Q: What are the starting sequences, and how does the binder sit?

A: The target is a glutaredoxin domain-containing protein from Selenomonas: MKKLTMIVMQGCPYCAAAKRAVKELKAEQAVYAPLVVEELEDGSAAAQAYGKDYYYVPSIFIEGEKCFEAQPGQSDAVIKQAVARAFDRALRD

The starting minibinder is: GGGNMSPEEAEREFRRKLREYRRKARERLRLAKALGLLETEEDVERARRRAKNAFTQQYLPPDPFYEEAEREAEEAVEEILAEVLSQ

Predicted starting complex, target first:
Amino acid sequence: MKKLTMIVMQGCPYCAAAKRAVKELKAEQAVYAPLVVEELEDGSAAAQAYGKDYYYVPSIFIEGEKCFEAQPGQSDAVIKQAVARAFDRALRD
Amino acid sequence: GGGNMSPEEAEREFRRKLREYRRKARERLRLAKALGLLETEEDVERARRRAKNAFTQQYLPPDPFYEEAEREAEEAVEEILAEVLSQ
């Protein structure tokens, strides 16, 4: 299984929704529980390594490839579905 | 209840968040310059959009402050970029 990297920021409701989705999905499905989600703060030096191709947070990367980038107006449900798709991708190899 | 924050309270909170944002945006853009991430026009445009989004993403549409947040963030980032790039 692959590590997920999620670029986030404090005070962003979309990021709060994604963090909540991570917790919920891991509780709902045992297969997701061992997945590693690394959080990097938007604008940090560490996020710059992943940051060429995102403009909105949260953005989710697996092995340098962007799997999801939030867009203005997305609902909590859309964000949770996107996190689930990223989890499924991280389990595939 | 019918409203947890008066219009005056909401405006004061918006202005407080905007002041905090401007401080953080300056730190962010100075760091980007120090890391060599403001070298090209593409770099600057990328940094501008990301810095602007850092504020506007605190306001979900159809939040009444959504459009104002976009305008204030855009103005702030342009001012800060001019400052940072003049150093």

Its first helix reaches target Asp42 to Ala45, its second lies along target Tyr54 to Val57, and the following loop meets target Tyr14. All structures and binding outcomes here are computed, not measured.

Q: The first candidate gives the binder leucine in place of Arg28, phenylalanine in place of Leu37 and Tyr66, and methionine in place of Gln58. Arg28 salt-bridges target Asp42. Does it hold on more tightly?

A: Seemingly not; its predicted grip loosens greatly, with no reliable pose. Losing the salt bridge may contribute.

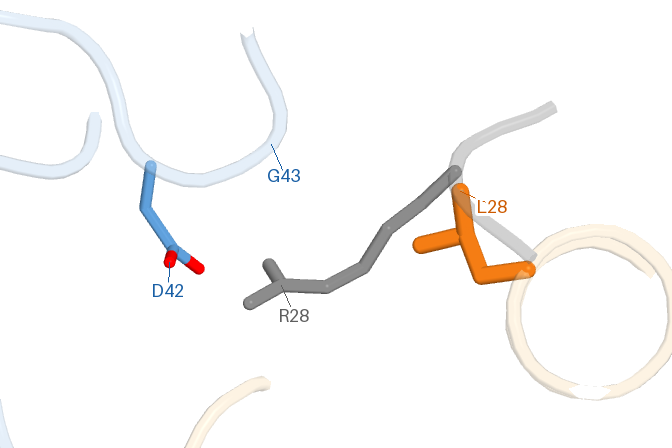
Leucine (orange) in place of Arg28 (gray), near target Asp42 and Gly43 (blue). In every panel, a dashed line is a polar contact in that particular model; the text goes by what most predictions agree on, which may be fewer bonds.

Q: Does isoleucine in place of Arg46 and Asn53, with phenylalanine in place of Arg50, reduce affinity? Arg46 lies against target Tyr55; the others hydrogen-bond to target backbone.

A: Yes, predicted affinity falls sharply, and placement is uncertain. These hydrophobic side chains cannot supply hydrogen bonds.

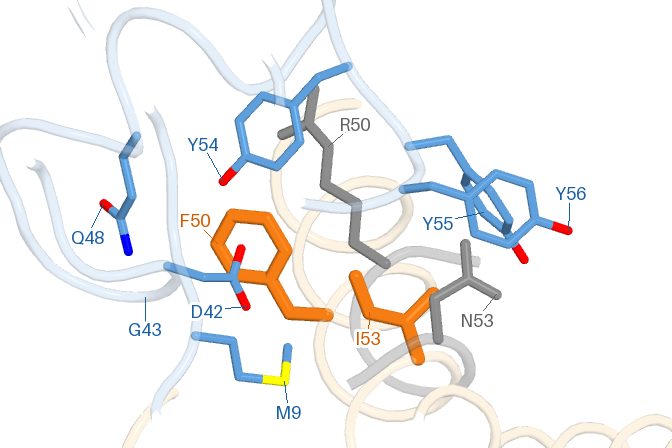
Phenylalanine in place of Arg50 and isoleucine in place of Asn53, near target Tyr54 to Tyr56.

Q: Is it bad news to put isoleucine in place of Leu35, leucine in place of Arg49 and tyrosine in place of Gln58? They touch target Ala45, Tyr55 and, faintly, Gly11, respectively.

A: Yes, predicted binding weakens. With no dependable pose, the cause is unclear.

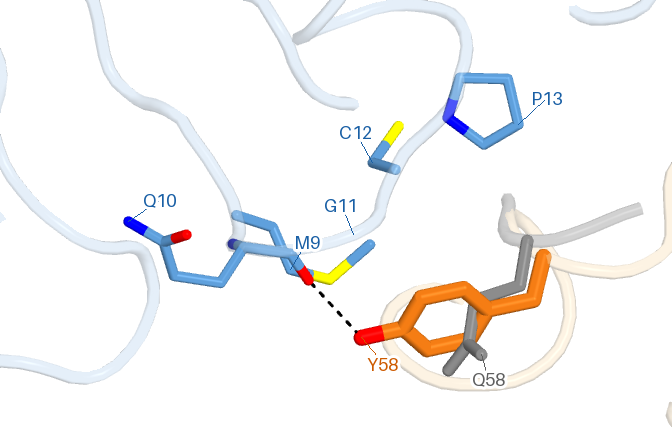
Tyrosine in place of Gln58, near target Met9 to Pro13.

Q: Will phenylalanine in place of Tyr21, serine in place of Thr40 and Asp63, and methionine in place of Gln58 strengthen engagement? Only Gln58 grazes the target.

A: Yes, in the prediction, and this becomes the running best. Met58 only brushes target Met9 and Gly11, so contacts hardly explain the gain.

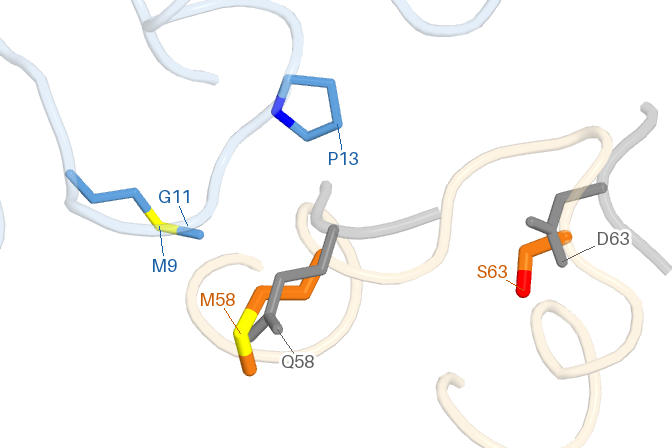
Methionine in place of Gln58 and serine in place of Asp63, with target Met9, Gly11 and Pro13.

Q: Next come glycine in place of Ala32, phenylalanine in place of Leu35, tyrosine in place of Arg46 and glutamate in place of Arg49. Both arginines rest on target Tyr55. Is the hold tighter?

A: Seemingly not; the modelled grip loosens. Tyr46 bonds to the backbone of target Gly51 and Tyr54, while binder Arg50 loses its bonds there, perhaps a poor trade.

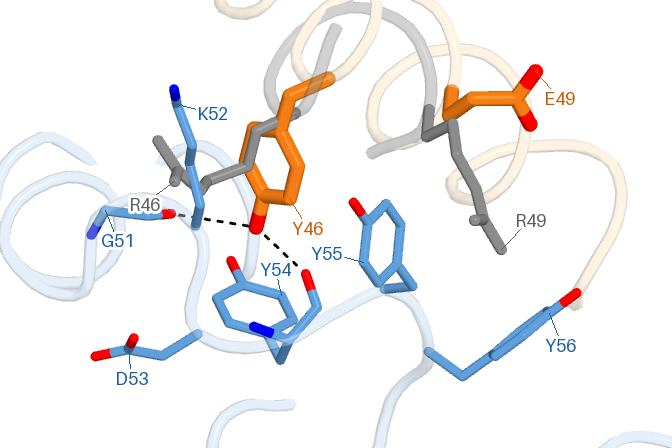
Tyrosine in place of Arg46 and glutamate in place of Arg49, near target Gly51 to Tyr56.

Q: Does affinity drop with glutamine in place of Arg28, histidine in place of Arg46, asparagine in place of Arg50 and alanine in place of Gln57? All the originals hydrogen-bond to target backbone.

A: Yes, computed affinity drops steeply, without a convincing pose. Shorter side chains may not reach those partners.

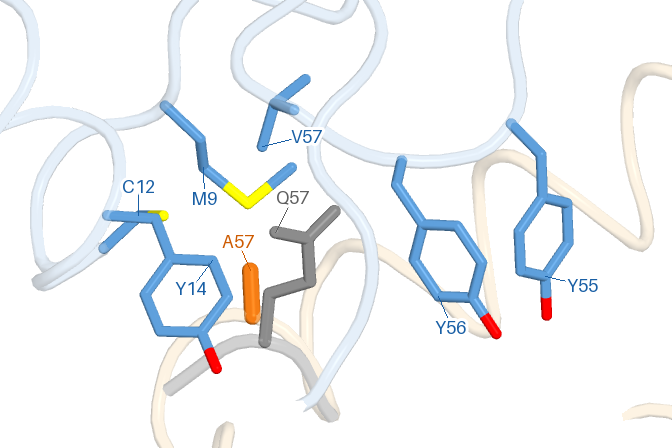
Alanine in place of Gln57, near target Cys12, Tyr56 and Val57.

Q: Is arginine in place of Lys17, glutamate in place of Pro62 and leucine in place of Phe65 bad news? None has a steady target contact.

A: No, predicted binding improves greatly, making this the running best. Arg17 grazes target Gly11, binder Leu60 gains target Pro13, and binder Pro61 settles against target Pro72 and Gly73. The mutations may together reposition the binder's loop.

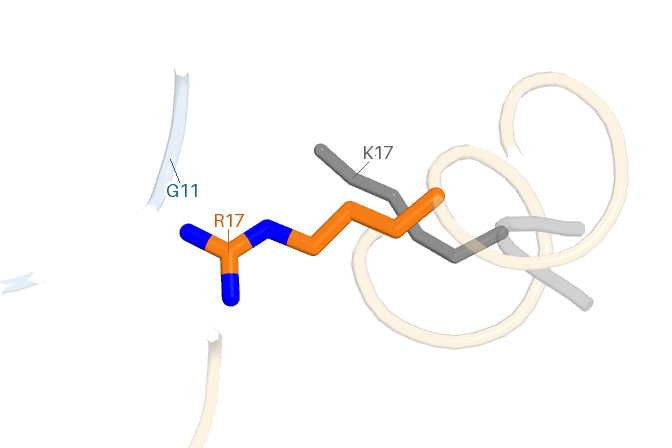
Arginine in place of Lys17, near target Gly11.

Q: Will phenylalanine in place of Leu35, methionine in place of Leu37, isoleucine in place of Arg49 and leucine in place of Asn53 strengthen engagement? Leu37 touches target Gln48, and Asn53 bonds to target Tyr55's backbone.

A: No, predicted engagement is much weaker. Met37 shifts to target Gly51 and Lys52. Leu53 contacts target Tyr55 and Tyr56, but packing probably cannot replace the hydrogen bond.

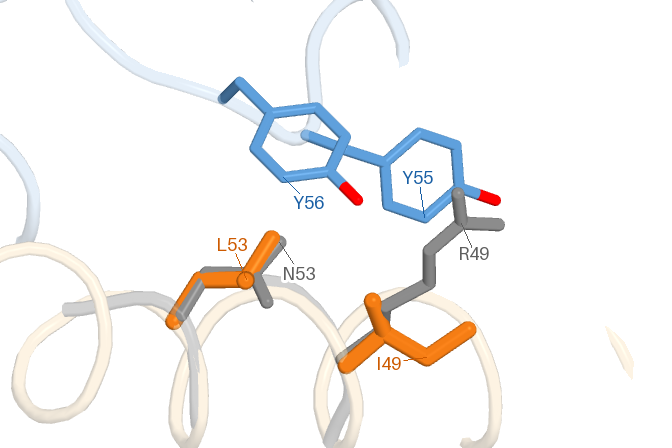
Leucine in place of Asn53 and isoleucine in place of Arg49, near target Tyr55 and Tyr56.

Q: Take leucine in place of Arg46, phenylalanine in place of Asn53, methionine in place of Ala54 and arginine in place of Leu60. Leu60 rests on target Pro13 and Tyr14. Is the hold tighter?

A: Seemingly not; the predicted grip is far looser. Arg60 salt-bridges target Asp76 but leaves Tyr14, and Phe53 lacks the backbone bond. Either loss could matter.

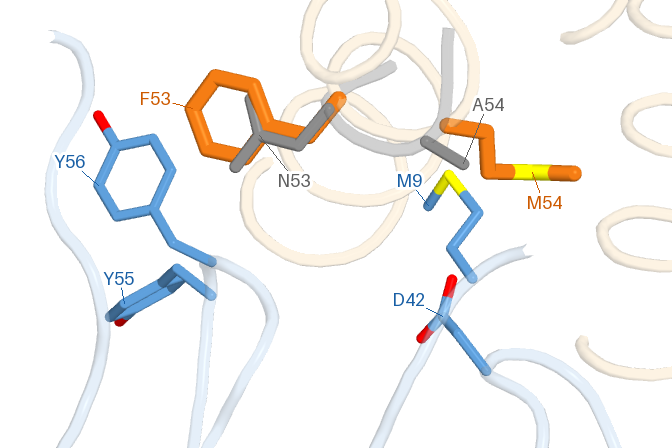
Phenylalanine in place of Asn53 and methionine in place of Ala54, near target Met9, Tyr55 and Tyr56.

Q: Does lysine in place of Arg49, serine in place of Arg50 and threonine in place of Gln57 reduce affinity? Arg50 and Gln57 bond to the backbone of target Gly51 and Val57, respectively.

A: Yes, modelled affinity decreases sharply. Lys49 still meets target Tyr55, but both bonds vanish, probably because serine and threonine are too short.

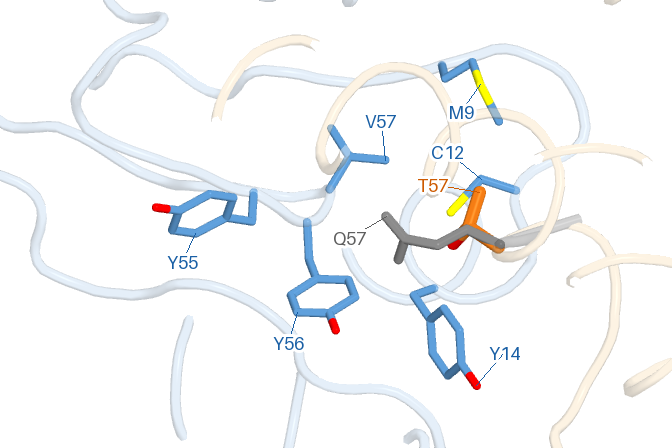
Threonine in place of Gln57, near target Met9, Cys12 and Val57.

Q: What about lysine in place of Arg28 and Arg50, phenylalanine in place of Leu31 and tyrosine in place of Leu60? Leu31 touches target Ser44 and Ala45. Bad news?

A: Neither good nor bad; predicted binding is similar, and the running best stays. The lysines keep the links to target Asp42 and Gly51, and Tyr60 covers target Pro13 and Tyr14. Preserved chemistry likely explains the tolerance.

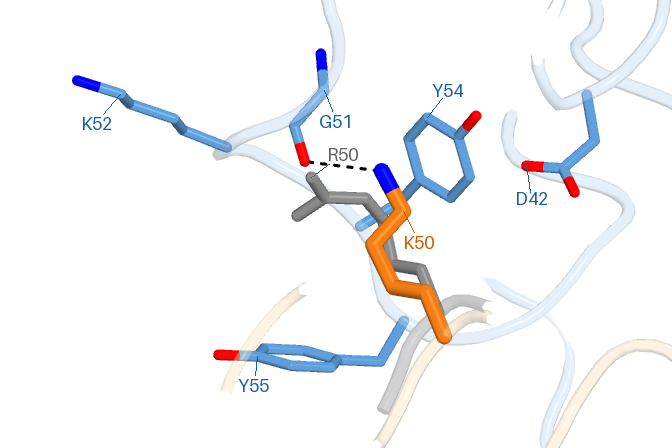
Lysine in place of Arg50, near target Gly51, Tyr54 and Tyr55.

Q: Will histidine in place of Arg28, phenylalanine in place of Leu35, leucine in place of Arg46 and aspartate in place of Asn53 strengthen engagement? Arg28 and Asn53 anchor to target Asp42 and Tyr55.

A: No, computed engagement is far weaker, with no trustworthy pose. Histidine, usually uncharged, is probably a poor partner for aspartate.

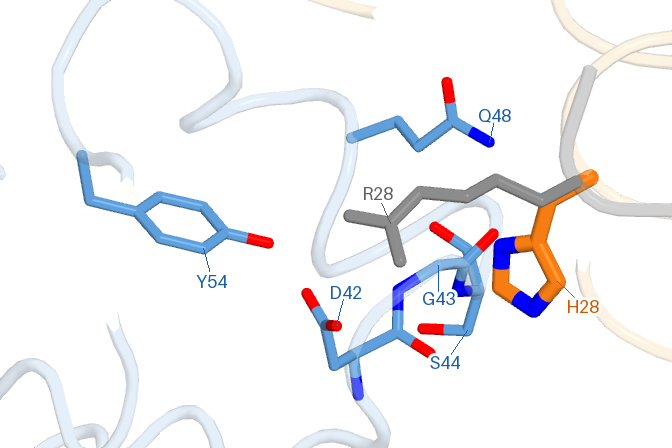
Histidine in place of Arg28, overlaid on the earlier design's pose near target Asp42 and Gly43.

Q: Is the hold tighter with arginine in place of Lys24, phenylalanine in place of Arg28 and leucine in place of Pro61? Lys24 skims target Gln10 and Glu41.

A: Seemingly not; the predicted grip slackens greatly. Leu61 keeps proline's contacts, while Phe28 lies against target Gly43 and Gln48 without the salt bridge, a likely cost.

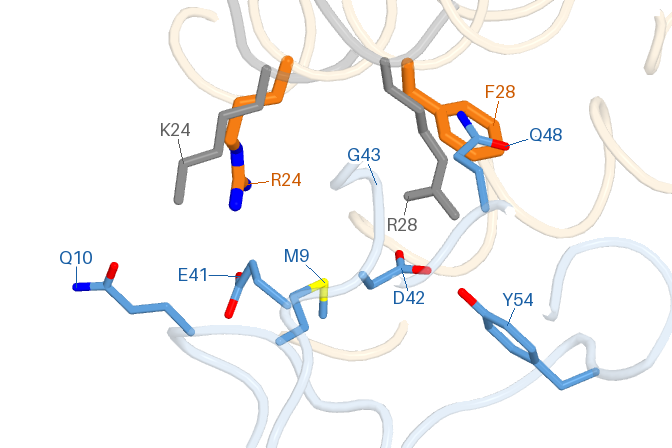
Phenylalanine in place of Arg28 and arginine in place of Lys24, near target Glu41 to Gly43.

Q: Does tyrosine in place of Gln57, leucine in place of Met58 and tryptophan in place of Leu60 reduce affinity? These line target Val57, Gly11 and Tyr14, respectively.

A: Yes, predicted affinity falls steeply. Tyr57 abandons target Val57, Trp60 leaves target Tyr14, and binder Asn53 loses its backbone bond. The bulky rings may displace the helix.

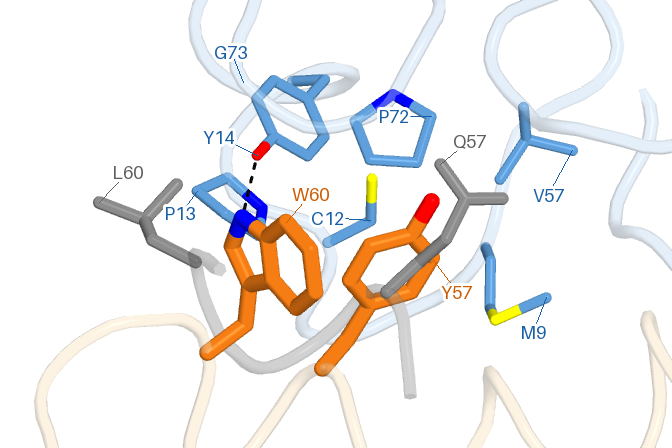
Tyrosine in place of Gln57 and tryptophan in place of Leu60, near target Pro13, Tyr14 and Val57.

Q: Is leucine in place of Arg28, alanine in place of Asn53 and glutamine in place of Glu67 bad news? Unlike the other two, Glu67 has no steady target contact.

A: Yes, very bad for predicted binding. The links to target Asp42 and Tyr55's backbone both disappear, plausibly explaining the decline.

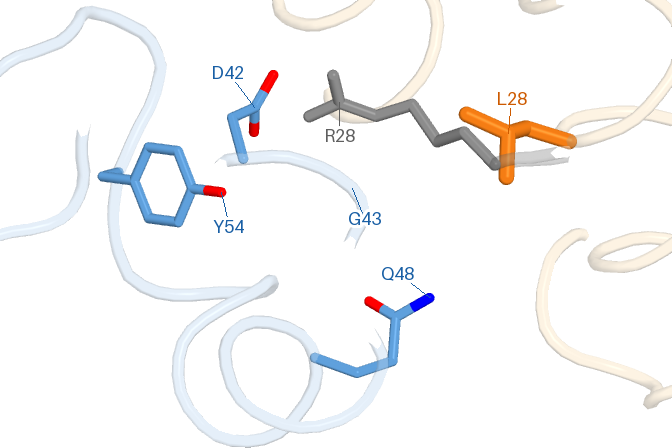
Leucine in place of Arg28, near target Asp42 and Gly43.

Q: Will glutamine in place of Arg28, tryptophan in place of Asn53 and valine in place of Pro61 strengthen engagement? They meet target Asp42, Tyr55 and Pro72, respectively.

A: No, modelled engagement is far weaker, and the pose is unresolved. Losing the same polar anchors may be responsible.

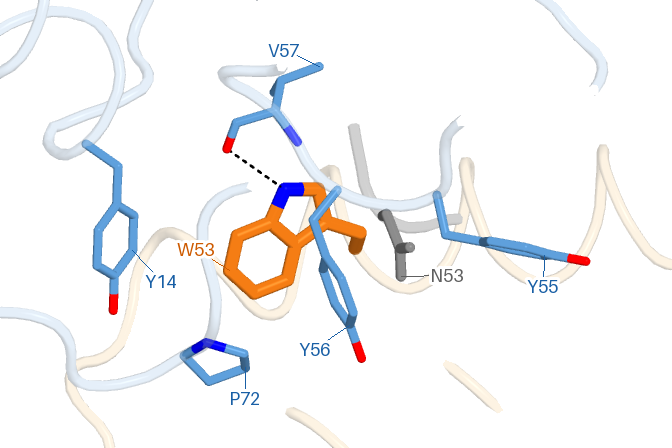
Tryptophan in place of Asn53, near target Tyr55 and Tyr56.

Q: Which design is best overall?

A: The one combining the fourth and seventh candidates' mutations, predicted to bind far better than the start: GGGNMSPEEAEREFRRRLREFRRKARERLRLAKALGLLESEEDVERARRRAKNAFTQMYLPESPLYEEAEREAEEAVEEILAEVLSQ

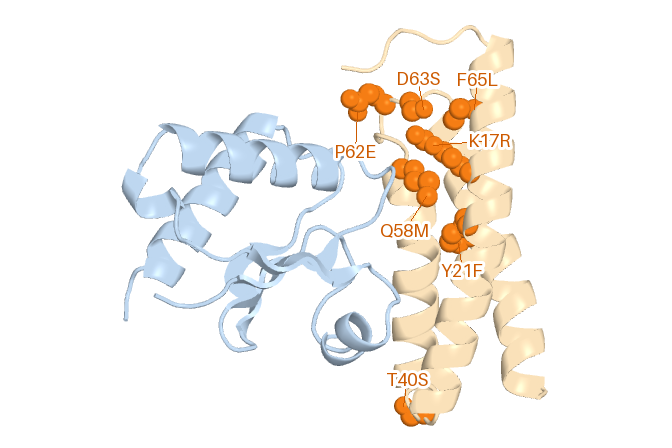
The final complex, with the target pale blue, the binder pale orange and mutated side chains as orange spheres.

Q: What does this target want from a binder?

A: The predictions favor a long, positive side chain at binder position 28 for target Asp42, and another at 50 for target Gly51's backbone. They favor Asn53 and Gln57 bonding to the backbone of target Tyr55 and Val57, with Arg46 and Arg49 lying against Tyr55. Binder position 60 suits leucine or perhaps tyrosine over target Pro13 and Tyr14, with binder Pro61 against target Pro72 and Gly73.

They disfavor shortening the polar anchors or making them hydrophobic, and both gains came from mutations outside the main contacts. Because mutations always came in groups, each position's role remains an inference.